# Designing a minibinder against a Rieske domain

The target is a Rieske domain-containing protein from Alphaproteobacteria.

Target sequence: MAWHAVAKAEDVAEGTVRAASAAGIMLALYRIDGAFYATSDVCTHAFALLSDGYLDGDCIECPIHQALFHVPTGEVRSEPASVPLKTYPIRLEGDTLMVEIAED

Starting minibinder: RSFSSAEEMLRYALEEAEREGFSEERIRFIKRFYEKYGDIAPLEDFVRMMREILREMREELAQ

Co-folded model of the target and the binder:
Amino acid sequence: MAWHAVAKAEDVAEGTVRAASAAGIMLALYRIDGAFYATSDVCTHAFALLSDGYLDGDCIECPIHQALFHVPTGEVRSEPASVPLKTYPIRLEGDTLMVEIAED
Amino acid sequence: RSFSSAEEMLRYALEEAEREGFSEERIRFIKRFYEKYGDIAPLEDFVRMMREILREMREELAQ
């Protein structure tokens, strides 16, 4: 497991989602009620980027078919999705967000 | 095949998408991925990610 710098905290505003990348992985970064989260940026239902979607509370809605996922856990919250999102540990070090990704 | 830029990889991916008969939805995703990640991912990572996207799209068409 290794930690990767992915963004400055100031670049991820409250109630928003942002695209980032680390270790060849497409990431979505979220700030929800002051806490940061990270998931895969690719919807599990369709070819769509969750960073293009709509954050509603602690759930992210896919922009194509309105599939809904719980951001902190990756759990599916609505059809048509049936496969949960992969989530990644995230922490703030100074002003920089760090995401932990499995080593190959 | 190696690529010297994200734009070169995009052109290759779109040519493959045309040859493979990819849907408009898939073509839009390829372009959107380039728009989002072409400037923020290192080139090697961008190429790897795009190859995986193409592979997954091909696997769906084979069904």

All structures and outcomes here are computed, so every statement about binding is a prediction, not a measurement.

## Helices 2 and 3 at the target's F47 loop

The first mutant is F29M/K31E/F33M, all in binder helix 2. F29 rests on target F47, A48 and L49, F33 lies against target M26, and K31 has no lasting contact. The mutant is predicted to improve binding and becomes the current lead. Both methionines keep the old contacts, M29 also reaches target V42, and binder E25 gains a hydrogen bond to the target's F47 backbone. Flexible side chains may settle better here, though no single substitution can be credited.

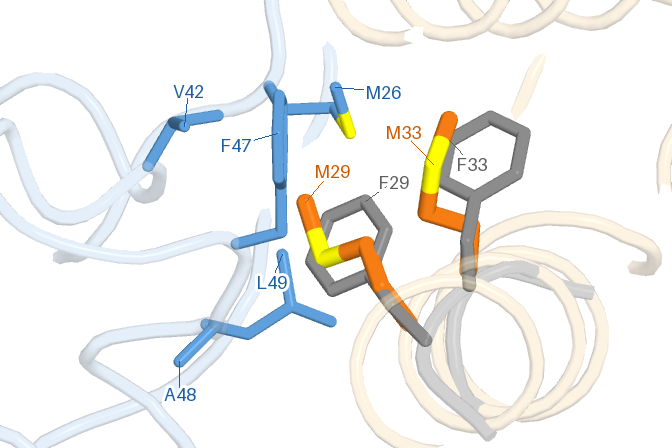
F29M and F33M beside target M26, V42, F47, A48 and L49, with old side chains gray, new ones orange and target residues blue. These views use one predicted model apiece and draw its polar contacts as dashes; some don't hold up in repeat predictions, and the text doesn't count them.

M29F/L61A restores the ring at the hydrophobic patch and shortens a helix 3 leucine that does not engage the target. Computed binding is essentially unchanged, and the current lead stays. F29 covers the same residues as M29, suggesting that either fits, while binder E25 loses its hydrogen bond.

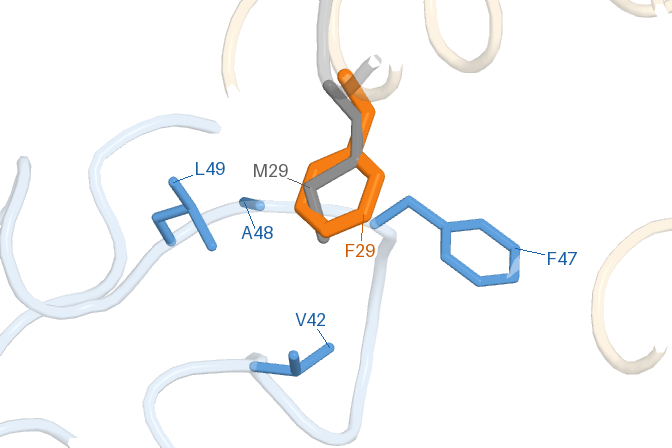
M29F with target V42, F47, A48 and L49.

E56D/E60N shortens two helix 3 glutamates that lean on target F47. Predicted affinity holds level, and neither substitution is kept. D56 still meets the ring while N60 only grazes it, so close contact from position 60 seems dispensable.

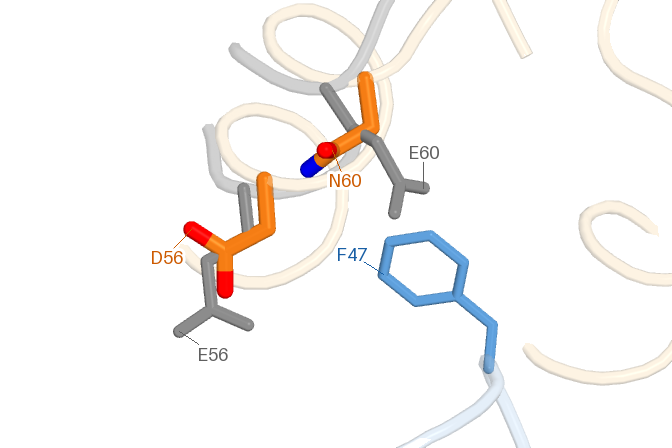
E56D and E60N near target F47.

E25Y/E56R/E60D alters the same pair along with E25, which touches target I64 and bonds to the F47 backbone. Again no real change in binding is predicted, and the current lead stands. Y25 preserves those interactions and adds contact with target A46 and F47. R56 and D60 both meet F47, suggesting that charge at 56 matters little.

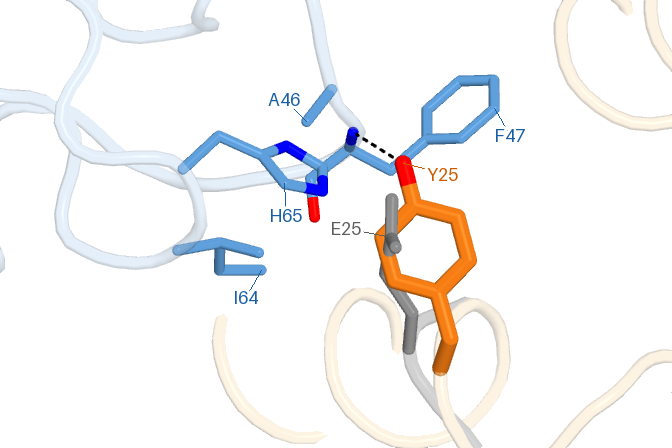
E25Y with target A46, F47, I64 and H65.

## Polar contacts and the target's strands

In R32S/Y37K, the binder gives up an arginine that forms a salt bridge with target D52. It also loses a tyrosine that lies across target A19, A20, S21, M26 and L49 and hydrogen-bonds to D41 and the L27 backbone. The mutant is expected to reduce affinity sharply and is dropped. No reliable bound arrangement emerges, so new contacts cannot be described. Serine is probably too short for the bridge, and lysine is a poor replacement for a flat ring with a hydroxyl.

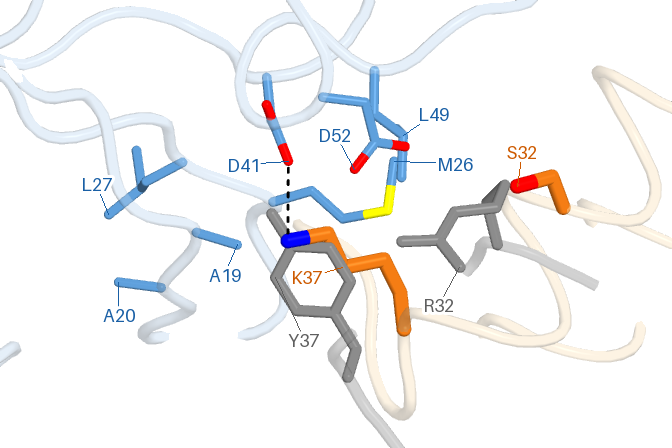
The Y37K and R32S sites with target A19, A20, M26, L27, D41, L49 and D52.

R26S/R32H/I53Y changes the same arginine, together with R26, which touches target F47, and I53, which touches target M26 from helix 3. The complex is predicted to be strongly destabilized, and the mutant is discarded. S26 loses contact, H32 offers target D52 a hydrogen bond in place of the salt bridge, and Y53 meets F47 instead of M26. Any of these shifts could contribute.

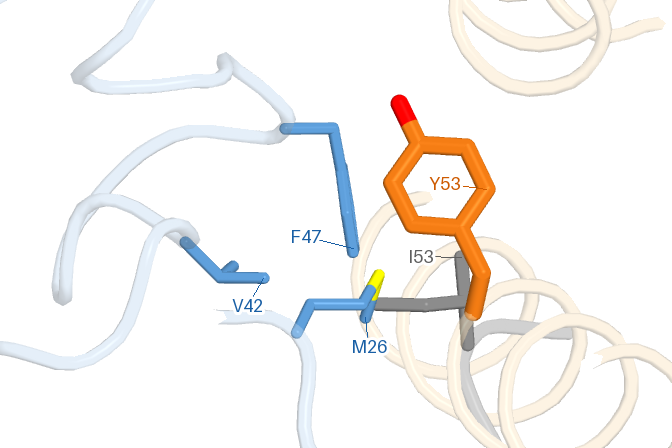
I53Y among target M26, V42 and F47.

Next comes M33I/A41F/R48N. M33 contacts target M26, the loop residue A41 brushes target S21, and R48 skims target A23 and G24. Computed binding goes down steeply, so the current lead remains. I33 adds target L49, F41 spreads over target S21 and G24 through M26, and N48 makes no contact. Meanwhile, binder M29, K36 and M49 each lose contacts, so the new ring or the branched isoleucine may disturb the surrounding fit.

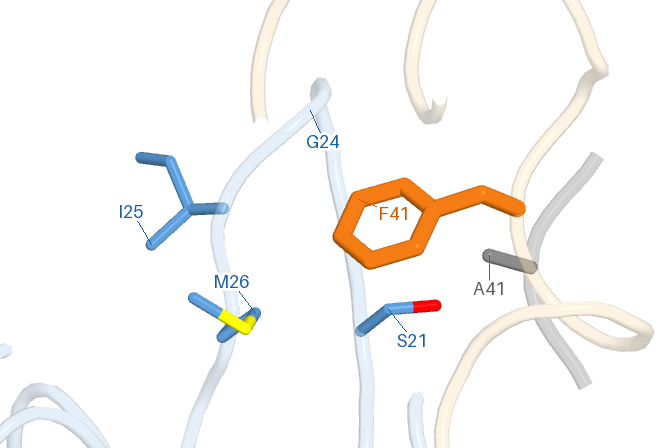
A41F with target S21, G24, I25 and M26.

I40R/D45N/E56L replaces a loop isoleucine resting on target A20, an aspartate bonded to the target's G24 backbone, and the glutamate beside target F47. It is predicted to impair binding severely and is set aside. R40 hardly reaches target A19, N45 touches G24 without the hydrogen bond, and L56 stays on F47. The lost bond and a charge beside small nonpolar residues are plausible causes.

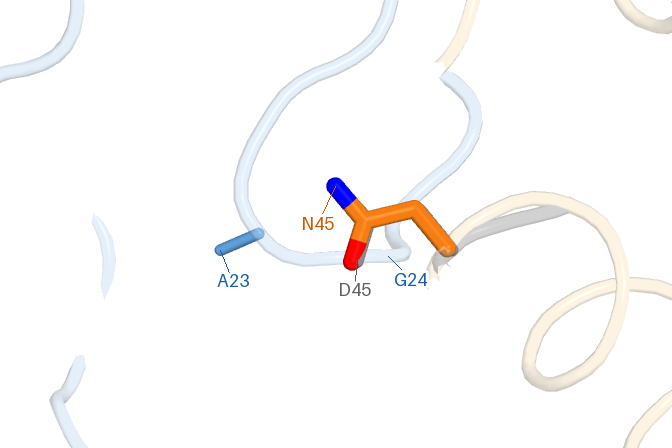
D45N beside target A23 and G24.

## The F47 loop and the edges of the site

E25K/E56L reverses the charge of the glutamate at target I64 and the F47 backbone, and again replaces E56 beside F47. This mutant is expected to reduce affinity and is not retained. K25 gives up both interactions and only brushes target H65, while L56 keeps its contact. Lysine cannot accept a hydrogen bond, which may matter, but leucine could share the blame.

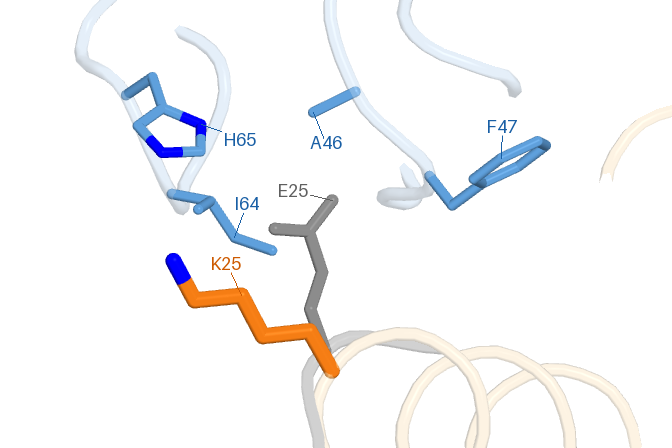
E25K with target A46, F47, I64 and H65.

R1Q/M29F/D39H revisits the methionine on target V42, F47, A48 and L49, and changes two loop residues with no persistent contact. Computed binding goes up, making this the current lead. F29 touches the same patch, Q1 and H39 remain off the interface, and binder E25 loses its hydrogen bond. The contacts do not explain the gain. Since M29F appeared earlier in a neutral mutant, the loop substitutions may act indirectly.

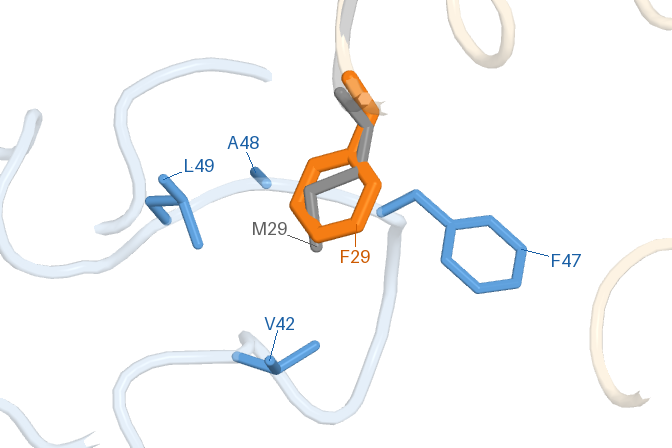
M29F against target V42, F47, A48 and L49.

E25R/F29L changes the glutamate touching target I64 and the restored phenylalanine on the V42 patch. A large drop in affinity is predicted, and the current lead is kept. R25 still touches I64, but L29 no longer reaches V42. Leucine may fill the patch less well than methionine or phenylalanine, and a positive charge at 25 may also be unfavorable.

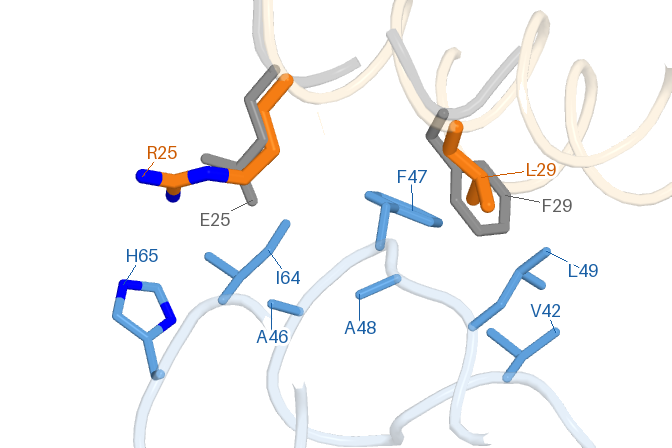
F29L and E25R with target V42, A46, F47, A48, L49, I64 and H65.

R32N/I40Q/R48A removes the arginine paired with target D52. It also replaces I40, now only loosely touching target A19 through S21, and R48, which grazes target A23 and D104. The mutant is predicted to impair binding and is rejected. N32 hydrogen-bonds to D52, Q40 meets A20 and bonds to S21, and A48 has no contact. These neutral bonds apparently do not make up for the salt bridge.

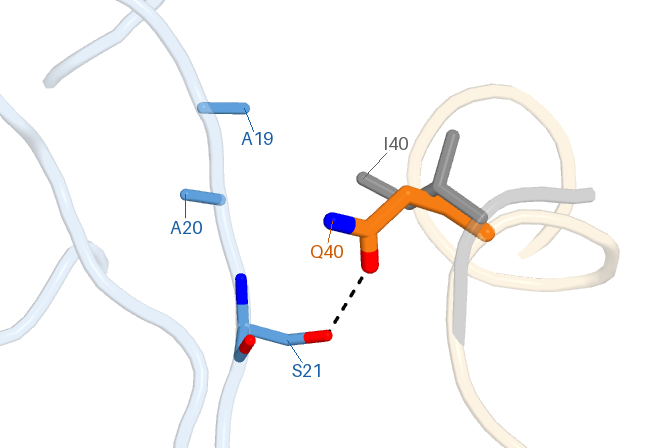
I40Q with target A19, A20 and S21.

## Around the target's M26 and its neighboring strand

R26F/M49H/I53Y replaces R26 on target F47, M49 on target G24, I25 and M26, and I53 between target M26 and F47. It is predicted to destabilize the complex greatly and goes no further. F26 stays on F47, H49 bonds to the G24 backbone but loses I25, and Y53 adds target V42. Both mutants containing Y53 fare badly, hinting that it is too bulky, although it is never tested alone.

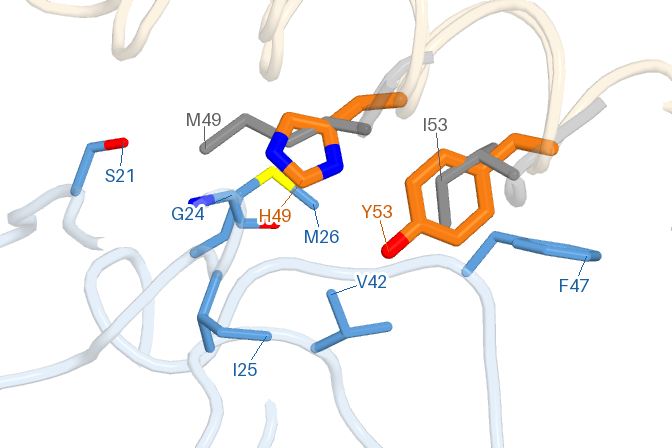
M49H and I53Y with target S21, G24, I25, M26, V42 and F47.

I53L/E56Q makes subtler substitutions at the same isoleucine and at the glutamate against target F47. Computed binding goes down, leaving the current lead in place. L53 keeps F47 but loses target M26, and Q56 scarcely touches F47. The shape of isoleucine may matter for reaching M26.

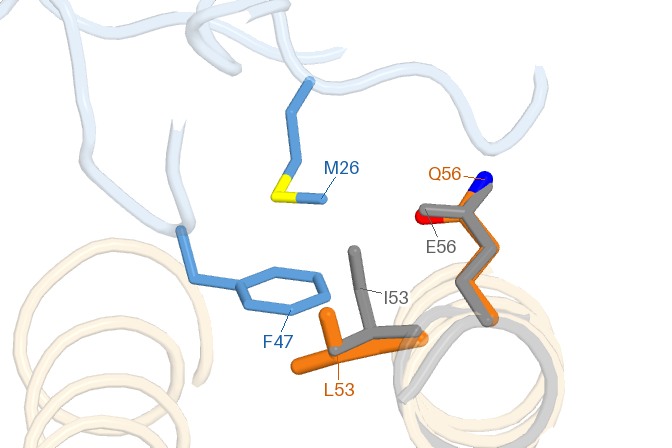
I53L and E56Q with target M26 and F47.

R26M/I40M puts methionine in place of the arginine on target F47 and the isoleucine loosely touching target A19 through S21. It is expected to enhance affinity and becomes the current lead. Binder M26 retains F47, M40 sits more firmly on target A19 and A20, and binder E25 regains its hydrogen bond. Flexible, uncharged side chains probably suit these nonpolar surfaces, though their separate effects are unknown.

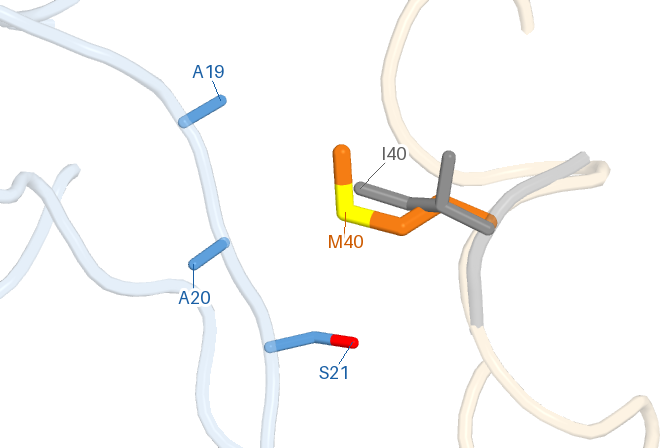
I40M with target A19, A20 and S21.

M33F/D45E enlarges both the residue on target M26 and the aspartate bonded to the target's G24 backbone. The pair is predicted to impair binding and is not adopted. F33 still touches target M26, but binder M49 loses target I25 and M26, and E45 forfeits the hydrogen bond. The ring may crowd M49, and glutamate may be too long for the bond.

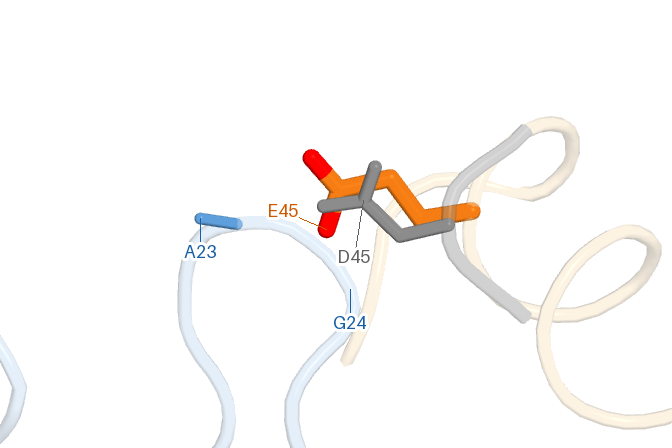
D45E beside target A23 and G24.

R48M/E56K changes an arginine that skims target A23 and G24 and the glutamate on target F47. Predicted binding stays about the same, so the current lead is unchanged. M48 just brushes G24 and K56 keeps F47, again suggesting that position 56 accepts either charge.

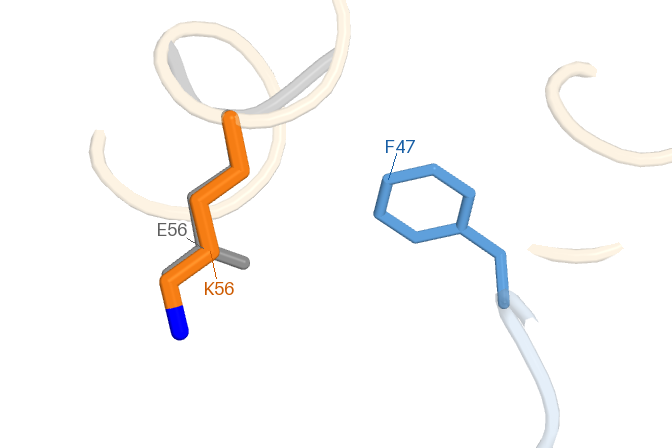
E56K next to target F47.

## The complex as a whole

The best design carries R1Q/R26M/K31E/F33M/D39H/I40M, with F29 as in the starting sequence. It has a confidently modeled interface and is predicted to bind far better than the starting minibinder.

Final sequence: QSFSSAEEMLRYALEEAEREGFSEEMIRFIERMYEKYGHMAPLEDFVRMMREILREMREELAQ

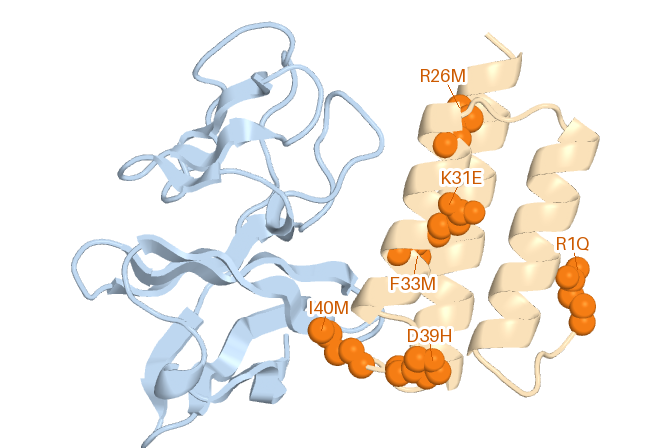
The final complex, with the target pale blue, the binder pale orange and side chains that differ from the start as orange spheres.

The predictions favor nonpolar coverage of the target's F47 loop and nearby strands. On the binder, that means phenylalanine or methionine at 29, methionine at 26 and 40, and M33, M49 and I53 around target M26. They also favor keeping the polar anchors: R32 and K36 at target D52, Y37 at target D41 and the L27 backbone, and D45 at the target's G24 backbone. Position 25 accepts glutamate or tyrosine, and 56 accepts either charge.

Substitutions to avoid, bearing in mind that each was tested alongside others, include a positive charge at 25 or 40, leucine at 29, a large ring at 41 or 53, and replacement of R32, Y37 or D45.